Interviewer: The target is a polyketide cyclase/dehydrase from Bacteroidota, possibly a single domain of it: MRINEKAPVFQRKEIRIQASPEKVWEVLTNIEKWPEWNNKISKSSAETSIKKGTVFNWKTGGSMIKSKIHTFQPYHLFGWTGKAFGASAIHNWNLYPTEEFTIVSVEESMEGWVAGLFKTQMNKKLGNDMGFWLKRLKLRVEECNLLD

The starting design is a 93-residue minibinder: SILAQLPRNSQGYTYARMAVIANGVFEAYKRRNANAPREARIEATEQAISVLYIFLEMAKDEGDDSRAMRMAKRYIRELIRKYERELEALKAQ

Backbone model:
Amino acid sequence: MRINEKAPVFQRKEIRIQASPEKVWEVLTNIEKWPEWNNKISKSSAETSIKKGTVFNWKTGGSMIKSKIHTFQPYHLFGWTGKAFGASAIHNWNLYPTEEFTIVSVEESMEGWVAGLFKTQMNKKLGNDMGFWLKRLKLRVEECNLLD
Amino acid sequence: SILAQLPRNSQGYTYARMAVIANGVFEAYKRRNANAPREARIEATEQAISVLYIFLEMAKDEGDDSRAMRMAKRYIRELIRKYERELEALKAQ
Repeated sequence: MRINEKAPVFQRKEIRIQASPEKVWEVLTNIEKWPEWNNKISKSSAETSIKKGTVFNWKTGGSMIKSKIHTFQPYHLFGWTGKAFGASAIHNWNLYPTEEFTIVSVEESMEGWVAGLFKTQMNKKLGNDMGFWLKRLKLRVEECNLLD
Repeated sequence: SILAQLPRNSQGYTYARMAVIANGVFEAYKRRNANAPREARIEATEQAISVLYIFLEMAKDEGDDSRAMRMAKRYIRELIRKYERELEALKAQ
């Protein structure tokens, strides 16, 4: 499922991580461990094993979010949808290996009346949160990789 | 009204207005859906609370310690408490 680049709220960011795509994937998709390395996430749990169609619940900044995995292609694509009152989101992770590092791209689009009316503030928050998420992922993965 | 108490060019006004608008939409939704199943009303109330927490976090992230911003954050917290009480009442039925 592709993000809507014409949505009122849309962000795309990337980072280089000095690790294999397999290592990045292992950390990224272990949803129940997200609070260990991203302190903006206080709770995260999945109802079943992680695959396409799995529903998971997570808490960020006081908000409880229910998300459903729309794409689960190991070492490559991990995406979910989320819904809240007046807003819906598509959130995608893409991994692109190179000889020296993995390029990790995250993108999200939000639609709905909340996104439309408050797009300036929502875009700012989304961009900041995504940048933080990427930095924390990089630190966690690169620390784990060094211990190998 | 909270908006009349705040400078229109302040970030406090911006966040209070966001909350005023969202509250108005949530209240209208409740009126239109007063006869919806209990579980649907619970879910809508939970989602309203989540949106208000998002606004509160955005206001906090501005790093603005002005009186206007403190008033706006207090207003958002009051709305959250209102909907939390409504949520508890719904769950107790």

How does it sit on the target?

Designer: All structures and binding effects here are computed, not measured. The binder's first helix lies against the target's Phe85, Trp113, Phe118 and Gln121. Its second helix shares that largely hydrophobic surface and also meets target residues Gly61 to Met64, Met122, Lys124 and Lys125.

Interviewer: Each trial makes a mutation in the best design so far, the parent. Does arginine in place of Ser50 give the target a stronger partner?

Designer: No, an equivalent one is predicted, so the parent stays. On the second helix, serine hydrogen-bonds to the target's Met64 backbone and, through its own backbone, to Ser63. Arginine loses the Ser63 bond but keeps the Met64 bond and reaches target Ile65, apparently an even trade.

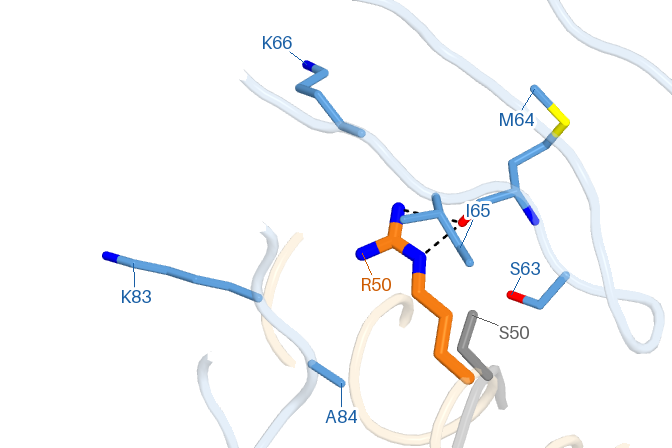
Arginine (orange) in place of Ser50 (gray), with target residues including Ser63, Met64 and Ile65 in blue. The close-ups each come from a single predicted structure, whose polar contacts are dashed; only those that persist from model to model count as bonds in the text.

Interviewer: In the model, does aspartate in place of Glu62 tighten or loosen the complex?

Designer: Neither, so glutamate stays. Its salt bridge from the second helix to target Lys124 disappears with the shorter aspartate, which suggests that this pairing contributes little.

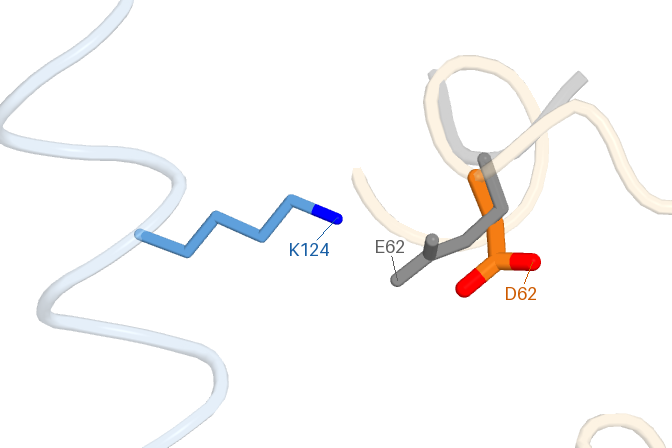
Aspartate in place of Glu62, with target Lys124.

Interviewer: Is the variant with methionine in place of Ile54 a stronger binder?

Designer: Yes, it is predicted to be stronger and becomes the parent. Both side chains rest against the target's helical Met122 and Lys125. Elsewhere, binder Phe26 gains target Trp113, while binder Tyr29, Gln47 and Phe55 lose touch with target Phe85, Ala84 and Val114, respectively. Flexible, unbranched methionine may fit more comfortably, but the contacts don't clearly explain the gain.

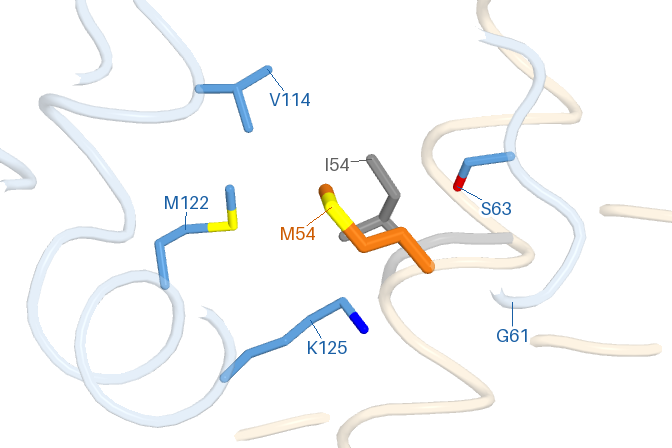
Methionine in place of Ile54, with target residues including Met122 and Lys125.

Interviewer: Is the effect of arginine in place of Phe55 on affinity positive, negative or null?

Designer: Strongly negative in the prediction, so the parent stands. Phenylalanine, on the second helix, lies against target Phe118. With arginine the model finds no reliable placement, so details are uncertain, but burying a charge in this hydrophobic patch is probably costly.

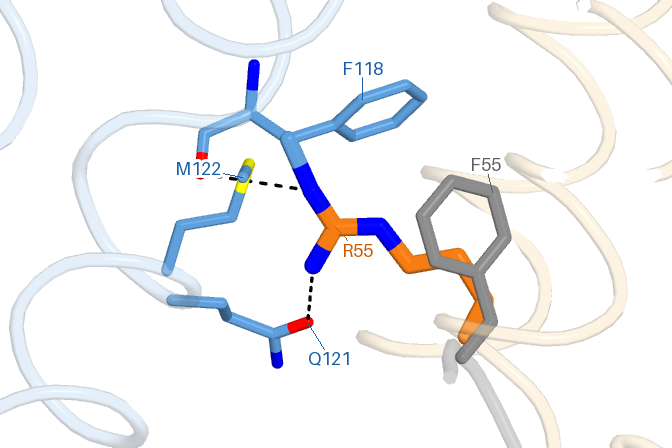
Arginine in place of Phe55, with target Phe118, Gln121 and Met122.

Interviewer: Which way does predicted affinity move with tyrosine in place of Ser50?

Designer: Downward, and serine stays. The ring touches the target's Ser63, Ile65 and Ala84, but serine's hydrogen bonds are gone, and binder Val51 parts from target Phe85. New contacts, including a salt bridge from binder Asp61 to target Lys125, seem unable to compensate.

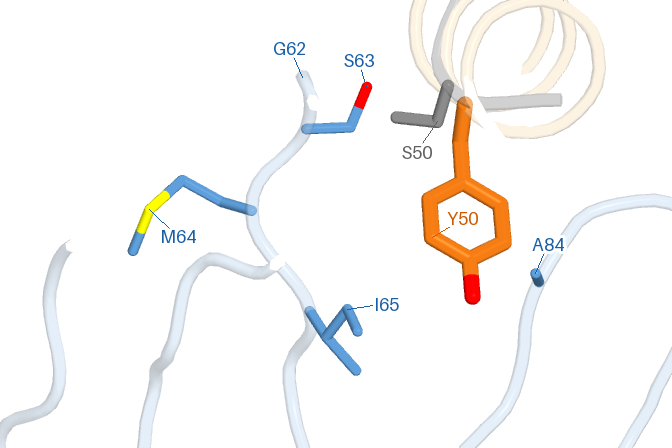
Tyrosine in place of Ser50, with target residues including Ser63, Ile65 and Ala84.

Interviewer: Does leucine in place of Phe55 make a stronger partner than the parent?

Designer: No, a weaker one by the computation, and it is dropped. Leucine still touches target Phe118, but binder Ile21 loses that residue, and binder Met54 loses target Lys125. Although the Asp61 salt bridge appears again, a smaller hydrophobic group seems a poor substitute for the aromatic ring.

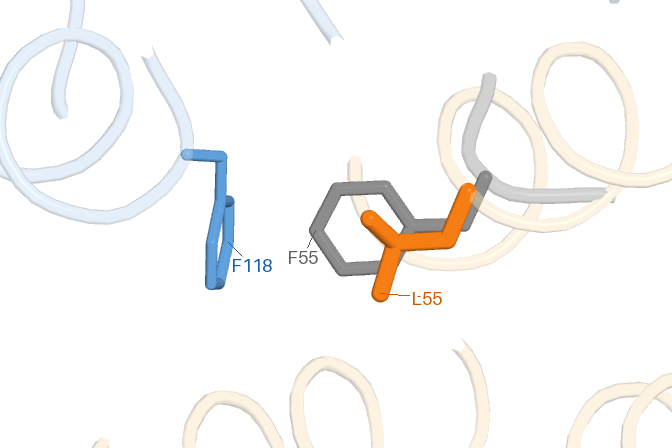
Leucine in place of Phe55, with target Phe118.

Interviewer: Does phenylalanine in place of Val25 tighten or loosen the modelled complex?

Designer: It loosens it, so valine remains. From the first helix, valine meets target Trp113. Phenylalanine keeps that contact and adds target Leu117, but touching more need not mean fitting better. The ring may be too bulky here.

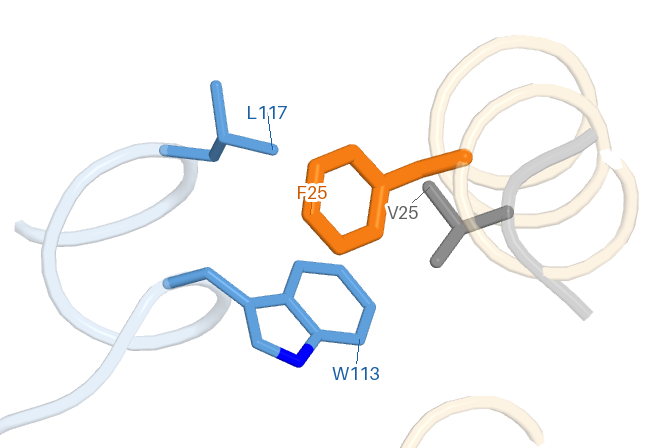
Phenylalanine in place of Val25, with target Trp113 and Leu117.

Interviewer: Is the binder stronger with threonine in place of Phe55?

Designer: No, it is predicted to be far weaker, and phenylalanine is retained. Small, polar threonine loses target Phe118 and finds no lasting contact of its own, probably leaving that hydrophobic surface poorly covered.

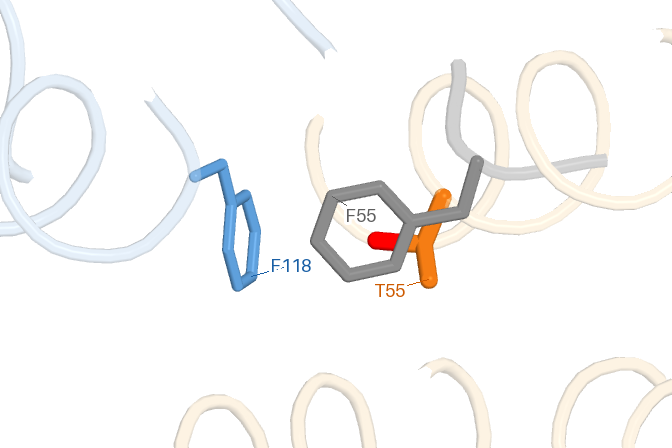
Threonine in place of Phe55, with target Phe118.

Interviewer: Is histidine in place of Ser50 positive, negative or null for computed affinity?

Designer: Negative by a wide margin, so the parent is unchanged. Histidine hydrogen-bonds to target Ser63 and touches Ile65, but lacks serine's bond to the target's Met64 backbone. Tyrosine also loses that bond, whereas the tolerated arginine keeps it, so it probably matters. The contacts leave unclear why histidine fares worse than tyrosine.

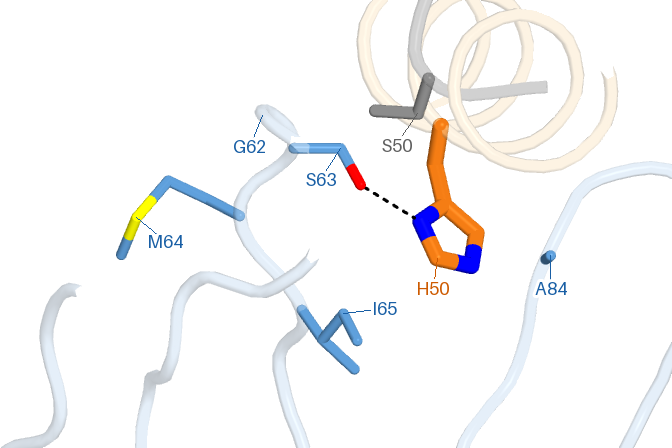
Histidine in place of Ser50, with target residues including Ser63, Met64 and Ile65.

Interviewer: In which direction does affinity move with serine in place of Glu57?

Designer: Upward in the model, making this the parent, with Met54 carried along. Glutamate, on the second helix, leans on the target's loop at Gly61. Serine instead hydrogen-bonds to target Lys125, which leaves binder Met54 and forms a salt bridge with binder Asp61. That bridge also appears in poorer variants, so serine's own bond may be the more useful change.

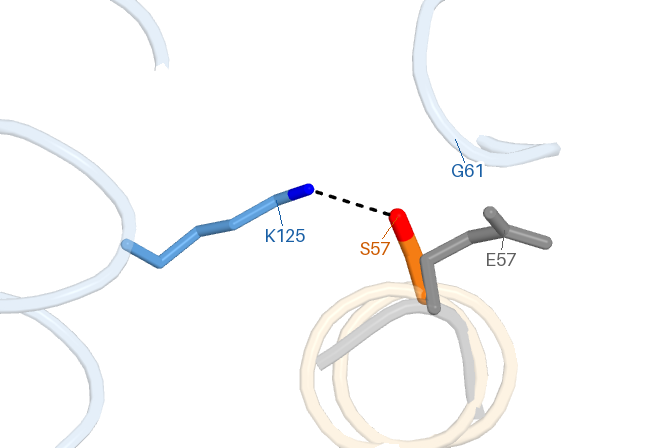
Serine in place of Glu57, with target Gly61 and Lys125.

Interviewer: Does the target get a stronger partner with tryptophan in place of Val25?

Designer: No, a much weaker one is expected, and valine is kept. Tryptophan meets target Trp113 just as valine does, so the contacts alone don't explain the drop. Taken with phenylalanine, it suggests there is little room for a large ring.

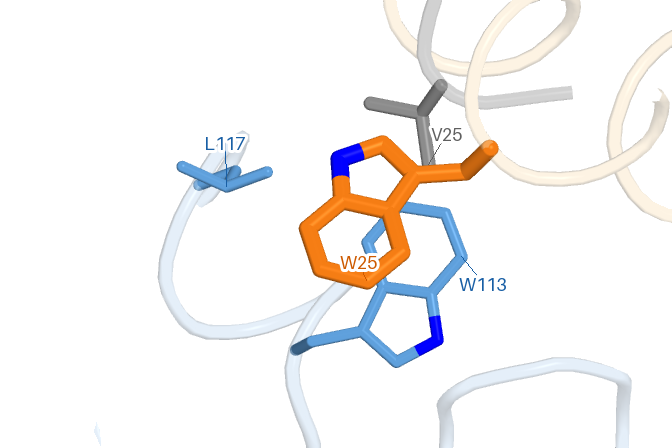
Tryptophan in place of Val25, with target Trp113 and Leu117.

Interviewer: Is the modelled complex tighter or looser with aspartate in place of Met58?

Designer: Far looser, so methionine stays. From the second helix, it lies across the target's Gln121, Met122 and Lys125. Aspartate keeps only Lys125, forming a salt bridge, while binder Ser57 loses its bond to that lysine. The charge pair apparently cannot replace the lost packing and hydrogen bond.

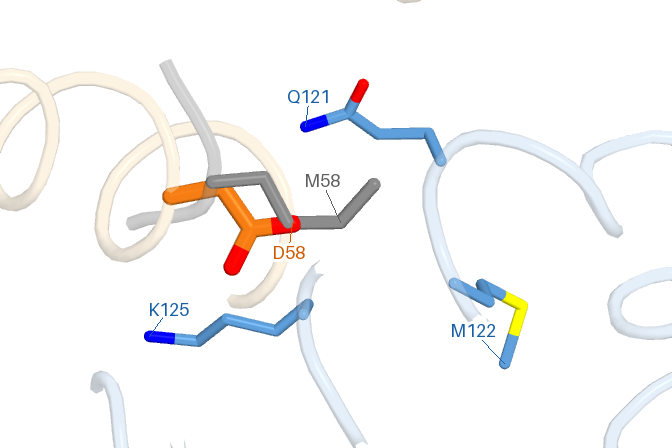
Aspartate in place of Met58, with target Gln121, Met122 and Lys125.

Interviewer: Is the variant with phenylalanine in place of Ala22 a stronger binder?

Designer: Yes, stronger in the prediction, and it becomes the parent. Alanine, on the first helix, touches target Phe118, whereas the ring reaches target Phe85, Trp113 and Val114, plausibly filling spare hydrophobic space. Binder Tyr29 and Ala44 also gain target Phe85, and binder Gln47 regains target Ala84, although binder Phe26 loses Trp113.

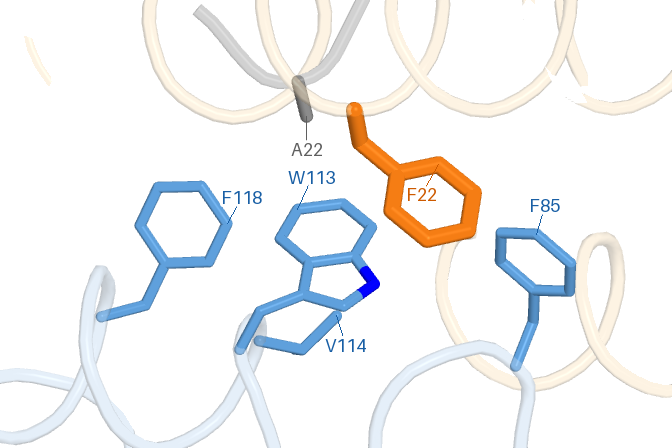
Phenylalanine in place of Ala22, with target Phe85, Trp113, Val114 and Phe118.

Interviewer: Does glutamine in place of Ser57 have a positive, negative or null effect on predicted affinity?

Designer: Roughly null, so serine remains. Glutamine trades the hydrogen bond to target Lys125 for contact with target Gly61, and among other shifts binder Met54 regains Lys125. The bond therefore looks dispensable, and serine's earlier gain may owe something to removing glutamate's negative charge.

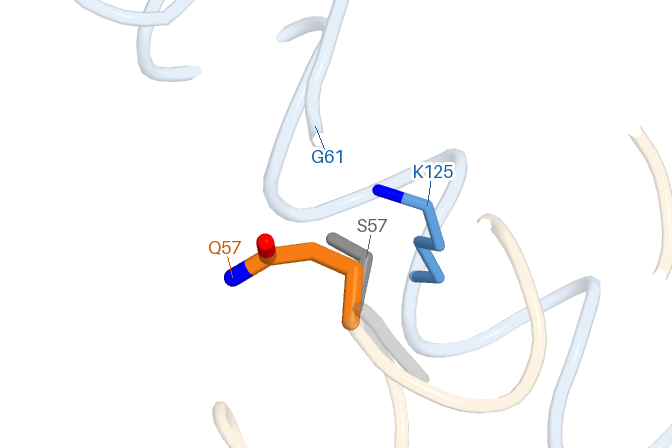
Glutamine in place of Ser57, with target Gly61 and Lys125.

Interviewer: Where does computed affinity go with histidine in place of Tyr53?

Designer: It stays about level, and the parent keeps tyrosine. Either ring reaches from the second helix to the target's Gly62 and Ser63, suggesting that both offer an adequate flat surface.

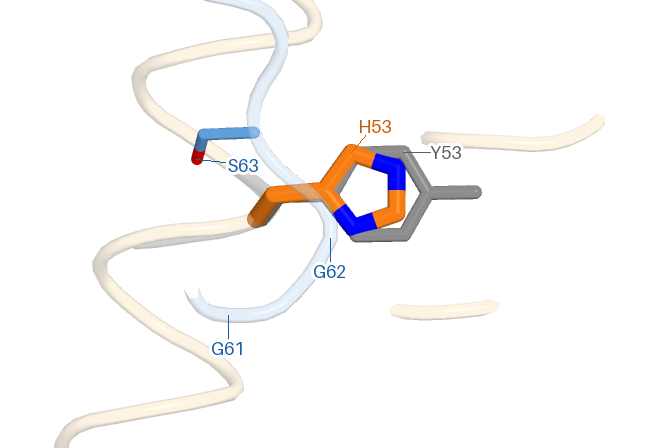
Histidine in place of Tyr53, with target Gly61, Gly62 and Ser63.

Interviewer: Which design is best overall?

Designer: The one with methionine in place of Ile54, serine in place of Glu57 and phenylalanine in place of Ala22. It is predicted to bind far better than the start, and its interface is modelled with confidence.

Its sequence is: SILAQLPRNSQGYTYARMAVIFNGVFEAYKRRNANAPREARIEATEQAISVLYMFLSMAKDEGDDSRAMRMAKRYIRELIRKYERELEALKAQ

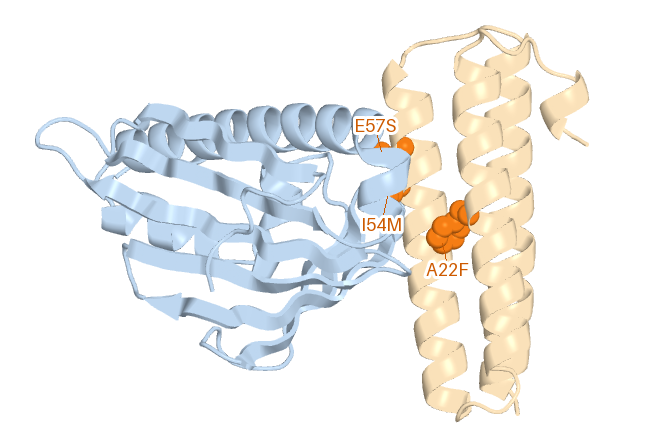
The whole final complex, with the target pale blue, the binder pale orange and the side chains that differ from the start as orange spheres.

Interviewer: What does this target want from a binder?

Designer: The predictions favor well-fitted hydrophobic cover over the target's Phe85, Trp113, Val114, Phe118 and Met122. On the binder, that means phenylalanine at 22 and 55, methionine at 54 and 58, and a compact valine at 25. They also favor a residue at binder position 50 that hydrogen-bonds to the target's Met64 backbone, and a neutral polar one at 57. Binder positions 53 and 62 tolerate the conservative mutations tried.

The predictions argue against large rings at 25, tyrosine or histidine at 50, smaller or charged side chains at 55, and giving up methionine's packing at 58 for a salt bridge.